# Refining a minibinder against a helix-turn-helix protein

The target is a DNA-binding helix-turn-helix (HTH) domain-containing protein, or possibly one domain of it, and the binder is a helical protein of 81 residues. Structures and effects on binding alike come from computer prediction, not measurement.

Target sequence: MTQEMHVRASQLLPDAPAVAPGQVVPLLIGATVQEIERELVLQTLARCEGNRTHAARVLGVSVRTLRNKIRQYSADGAEVPAHH

Starting binder: MSEELVERMKEELRKYSLEELKELREFSRKMSKHFYAQVLEAVEENGWDPEFEGTLFYRLAKWFEALYEASEQVIKEKENA

The binder's first helix lies against target Pro21 and Val25. Helix 2 sets Phe27 and Met31 on a hydrophobic patch around target Val33 and Ile36, then offers polar side chains to target Glu37, Lys69 and Arg64. In helix 4, Leu56 and Phe57 form backbone hydrogen bonds with target Val58 and Leu59, while Trp63 and Phe64 meet target Val24 and Leu28.

Each candidate is made from the best binder so far, the incumbent, and compared with it. Residues belong to the binder unless marked as the target's.

## 1. Glu12→Pro and Gln38→Lys

With Glu12→Pro and Gln38→Lys, predicted affinity is far lower, and the binder cannot be placed reliably. Gln38 hydrogen-bonds to target Glu37 and Lys69, and a lysine might repel the latter. Proline may also distort helix 1, so either replacement could be responsible.

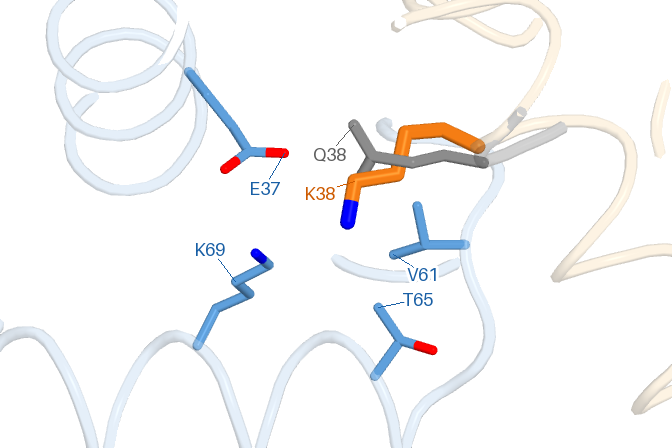
Gln38→Lys near target Glu37 and Lys69, with the old side chain gray, the new one orange and target residues blue. Throughout, dashed lines are the polar contacts of just the one model drawn; the discussion ignores those that don't recur across predictions.

## 2. Phe35→Tyr

Phe35→Tyr is predicted to diminish binding sharply. Phe35, in helix 2, only grazes target Leu40, yet adding a hydroxyl leaves no dependable binding arrangement. Perhaps that group finds neither room nor a hydrogen-bond partner.

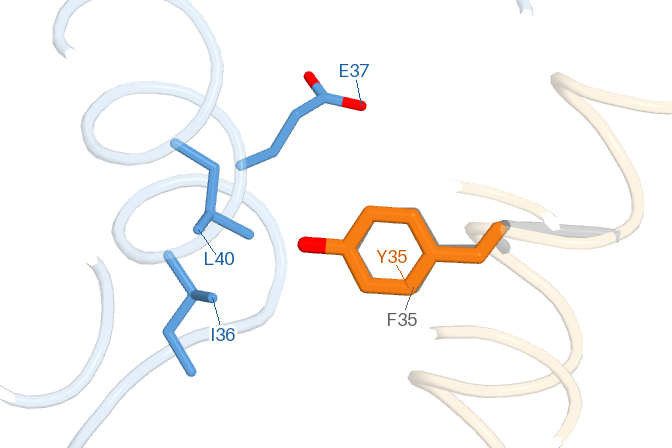
Phe35→Tyr, laid onto the earlier design's pose, beside target Ile36, Glu37 and Leu40.

## 3. Leu13→Phe and Arg59→Lys

Pairing Leu13→Phe with Arg59→Lys lowers predicted affinity. Leu13 rests on target Val25 and Arg59 brushes target Pro14 and Asp15, but neither successor holds a contact. Other losses include Tyr16 against target Val25 and the hydrogen bond from Gln38 to target Glu37, suggesting a wider shift in fit.

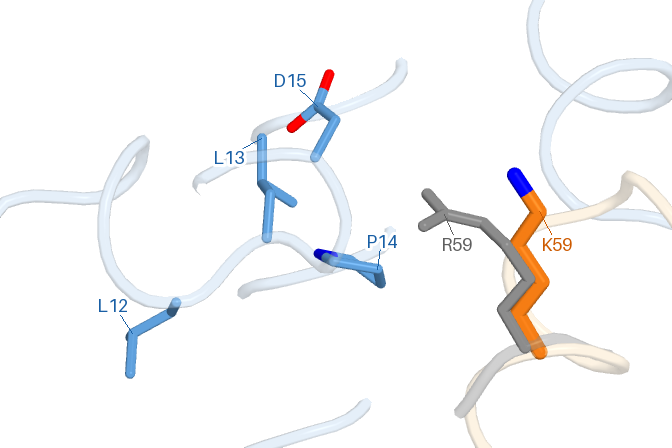
Arg59→Lys near target Pro14 and Asp15.

## 4. Glu12→Met and Leu13→Tyr

Glu12→Met with Leu13→Tyr leaves predicted affinity about the same. Met12 settles against target Gly22, while Tyr13 gives up target Val25. Elsewhere, helix 2 picks up target Ile29 and Phe64 leaves target Leu28, among other shifts, so gains and losses may cancel.

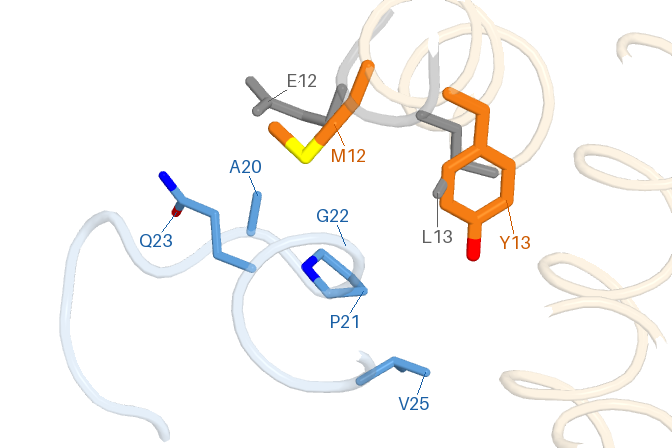
Glu12→Met and Leu13→Tyr beside target Pro21, Gly22 and Val25.

## 5. Phe27→Leu

Phe27→Leu is predicted to boost binding, and this candidate becomes the incumbent. Leucine loses target Ala31 but keeps target Leu28, Thr32, Val33 and Ile36. Nearby, Leu24 now reaches target Ile29 and Lys30 reaches target Val33. A smaller hydrophobic side chain may let helix 2 sit more snugly.

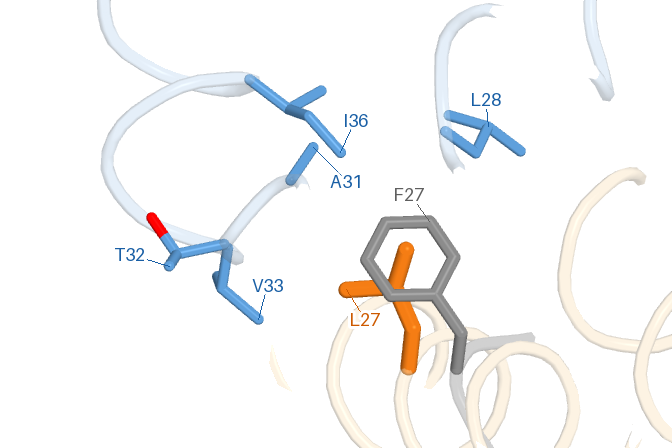
Phe27→Leu among target Leu28, Ala31, Thr32, Val33 and Ile36.

## 6. Leu27→Trp

After Leu27→Trp, predicted affinity is much lower. Leucine's fit against target Leu28, Val33 and Ile36 gives way to a complex too uncertain to interpret. Leucine outperforms phenylalanine, and tryptophan trails both, which suggests that space here is limited.

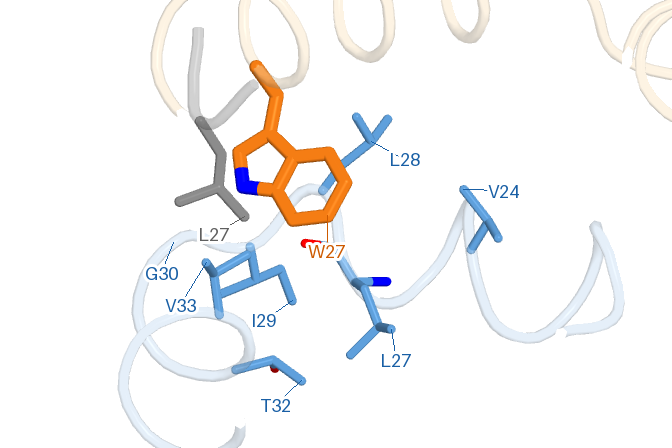
Leu27→Trp near target Leu28, Thr32 and Val33.

## 7. Arg8→Glu and Leu60→Ala

Predicted affinity is higher with Arg8→Glu and Leu60→Ala, and both are carried forward. In helix 1, Glu8 lies against target Pro21 just as arginine does. In helix 4, Ala60 gives up leucine's contact with target Leu40, while Phe57 gains target Val41. Removing bulk may help that ring settle, although the charge reversal could also contribute.

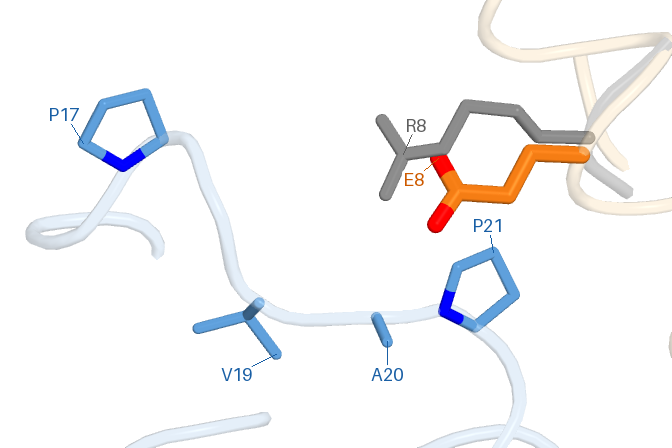
Arg8→Glu near target Val19, Ala20 and Pro21.

## 8. Met9→Gln and Ala42→Met

Together, Met9→Gln and Ala42→Met raise predicted affinity and give a new incumbent. Gln9 keeps the contact with target Pro21. Met42, in helix 2, retains target Val61 and extends to target Ser62, though Phe52 leaves target Gly60. Methionine's longer reach is a plausible benefit, but neither replacement is tested alone.

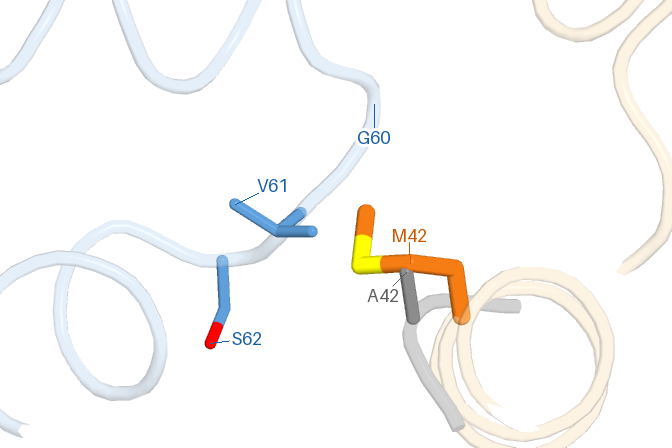
Ala42→Met beside target Gly60, Val61 and Ser62.

## 9. Leu56→Tyr and Arg59→Leu

Leu56→Tyr and Arg59→Leu make little difference to predicted binding, so the incumbent stays. Tyr56 trades target Leu13 for packing against target Thr44 and Val58, keeping its backbone hydrogen bond. Leu59 cannot form the salt bridge that Arg59 now makes with target Asp15. The new packing may offset that loss.

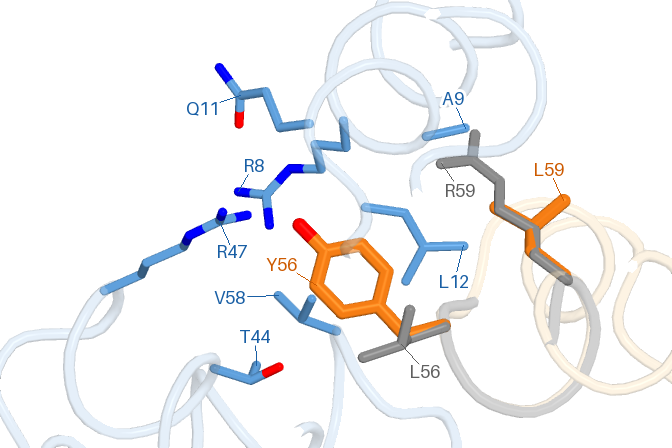
Leu56→Tyr and Arg59→Leu with target Leu12, Thr44 and Val58.

## 10. Glu51→Ser and Lys62→Phe

Predicted affinity holds level with Glu51→Ser and Lys62→Phe. These positions, in helices 3 and 4, have no lasting contact with the target before or after. An added aromatic ring presumably offers little without a surface to rest on.

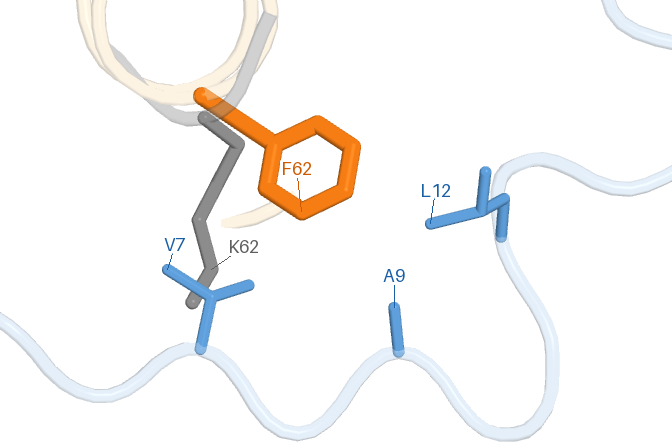
Lys62→Phe with target Val7, Ala9 and Leu12.

## 11. Glu45→Gln

Glu45→Gln leaves predicted binding essentially unchanged. A salt bridge from helix 2 to target Arg64 dwindles to a glancing touch. The charge pair seems to contribute little, as often happens when water competes for both partners.

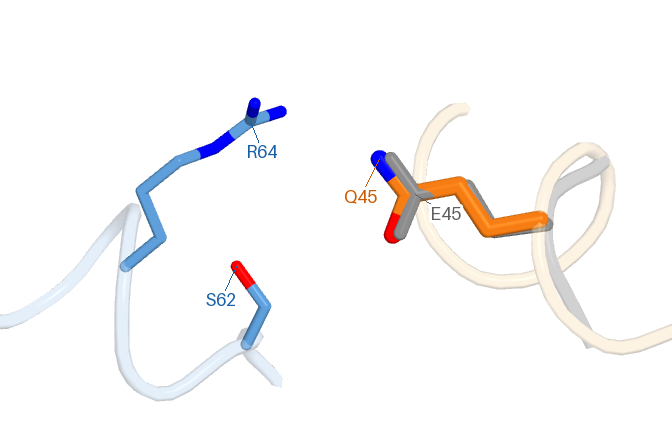
Glu45→Gln near target Ser62 and Arg64.

## 12. Phe57→Met and Phe64→Leu

Combining Phe57→Met and Phe64→Leu is predicted to diminish binding. Met57 keeps the backbone hydrogen bond and its contacts with target Leu59 and Val61, but misses target Val41 and Lys69. Leu64 only skims target Leu28, where phenylalanine sits firmly. Losing either broad ring could explain the decline.

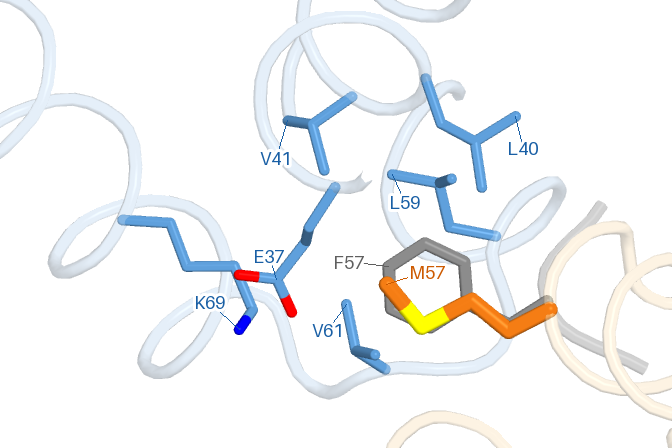
Phe57→Met among target Val41, Leu59, Val61 and Lys69.

## 13. Leu27→Glu and Phe64→Tyr

Predicted affinity falls steeply with Leu27→Glu and Phe64→Tyr. Glu27 loses leucine's hold on target Leu28, Val33 and Ile36, whereas Tyr64 still meets target Leu28. Glutamate is the likelier cause, because burying a charge against hydrophobic side chains is costly.

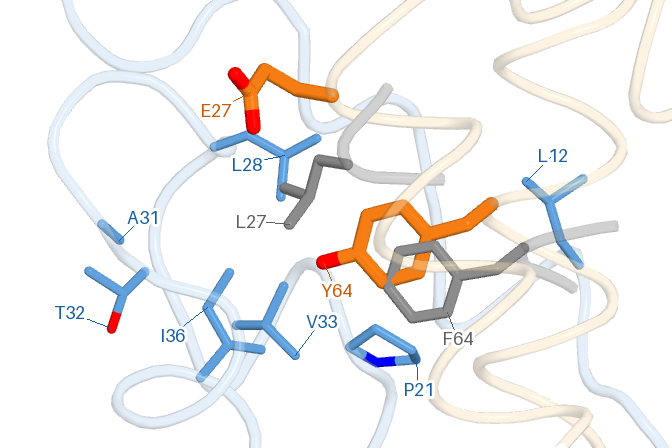
Leu27→Glu and Phe64→Tyr near target Leu28, Val33 and Ile36.

## 14. Glu23→Ala

Glu23→Ala has no clear effect on predicted affinity. It removes a hydrogen bond from helix 2 to the backbone of target Gly30, and the salt bridge between Glu45 and target Arg64 also disappears. Both interactions appear dispensable.

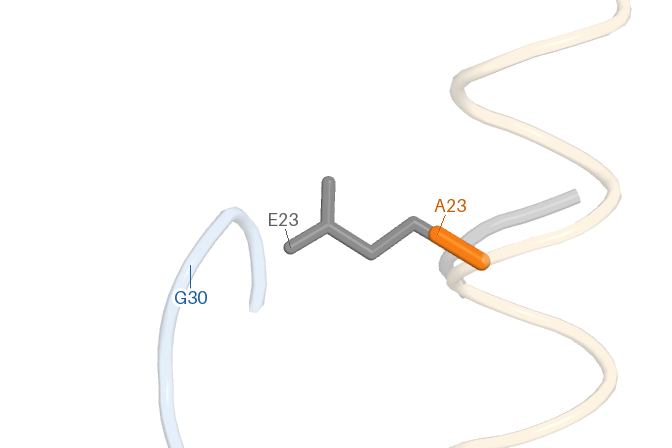
Glu23→Ala beside target Gly30.

## 15. Glu12→Asp and Phe57→Met

The candidate with Glu12→Asp and Phe57→Met has lower predicted affinity. The shorter Asp12 gains a hydrogen bond to the backbone of target Gly22 but loses target Val25, which Glu12 reaches in the incumbent. Met57 again misses target Val41 and Lys69, adding to the suspicion that the ring matters.

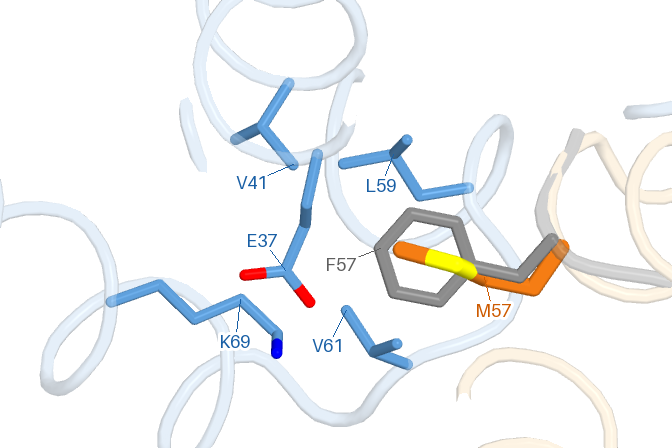
Phe57→Met with target Glu37, Val41, Leu59, Val61 and Lys69.

## 16. Phe57→Met and Trp63→Val

Binding is predicted to diminish with Phe57→Met and Trp63→Val. Met57 shows the same losses, and Val63 falls short of target Val24 and Leu28, which tryptophan covers. Every candidate containing Met57 fares worse, implicating it, although another replacement always accompanies it.

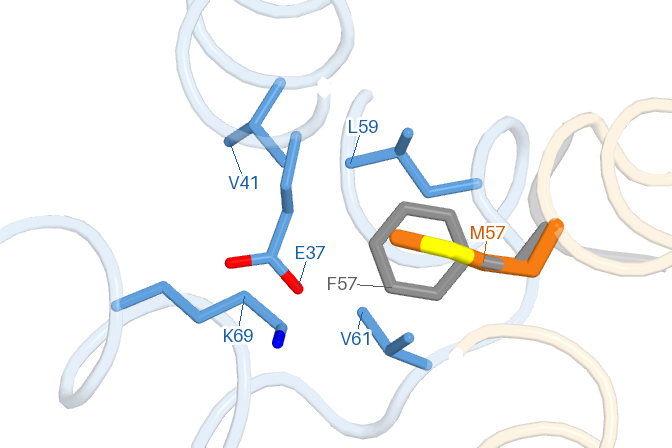
Phe57→Met near target Val41, Leu59, Val61 and Lys69.

## 17. Glu23→Thr

With Glu23→Thr, predicted affinity roughly matches the incumbent's. Threonine, like alanine, drops the hydrogen bond to target Gly30, supporting the inference that this bond adds little.

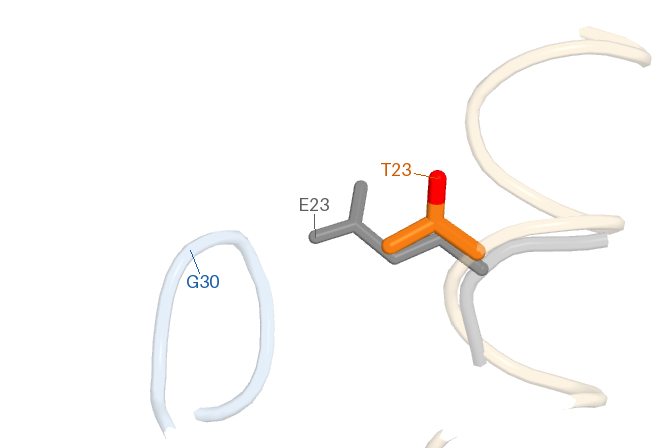
Glu23→Thr beside target Gly30.

## 18. Leu56→Thr and Phe64→Tyr

Leu56→Thr with Phe64→Tyr is about neutral for predicted binding, and neither is kept. Thr56 exchanges target Leu13 for target Asp15, preserves the backbone pairing with target Val58 and adds a side-chain hydrogen bond to that backbone. Tyr64 stays on target Leu28. Its apparent tolerance here points further to Glu27 as the problem in candidate 13.

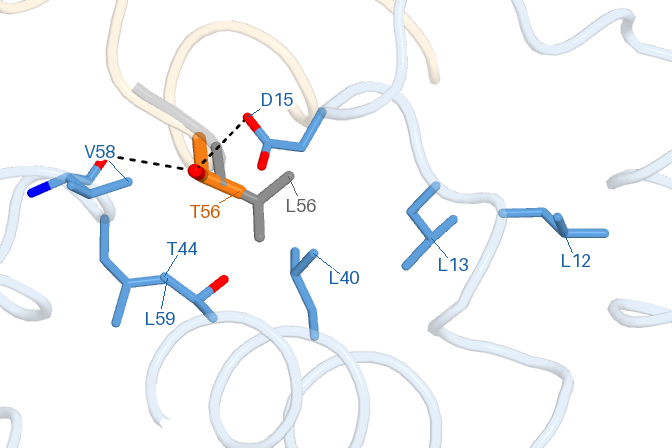
Leu56→Thr among target Asp15, Leu40, Val58 and Leu59.

## The final design and what the target favors

The best design is candidate 8, with far higher predicted affinity than the start and a confidently modelled interface. It carries Arg8→Glu, Met9→Gln, Phe27→Leu, Ala42→Met and Leu60→Ala.

Final binder: MSEELVEEQKEELRKYSLEELKELRELSRKMSKHFYAQVLEMVEENGWDPEFEGTLFYRAAKWFEALYEASEQVIKEKENA

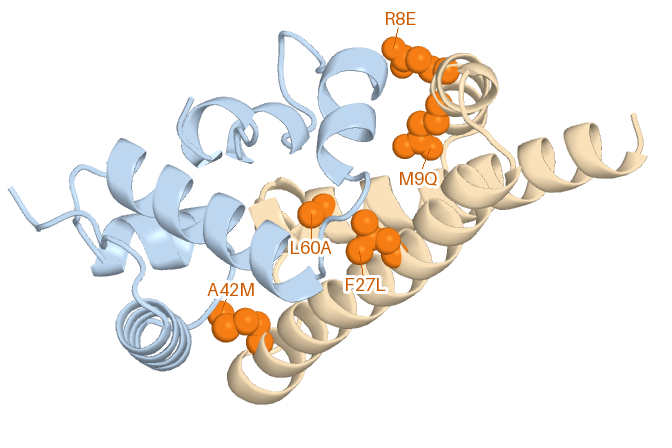
The final complex, with the target pale blue, the binder pale orange and side chains that differ from the start as orange spheres.

The predictions favor hydrophobic side chains sized to their sites. The clearest case is binder position 27, where leucine suits target Leu28, Val33 and Ile36. Paired replacements suggest keeping Phe57 against target Val41, Leu59, Val61 and Lys69 and, less certainly, aromatic rings at 63 and 64 and leucine at 13. Small Ala60 is favored together with Glu8, and long Met42 together with Gln9.

Among polar contacts, the best design retains the backbone hydrogen bonds from positions 56 and 57, along with those from His34 and Gln38 to target Glu37. Positions 23, 45, 51 and 62 tolerate the replacements tried, as does the side chain at 56 in its tested pairings.

The predictions argue against tryptophan at 27 and tyrosine at 35, and probably against glutamate at 27 and methionine at 57. They also disfavor combining proline at 12 with lysine at 38.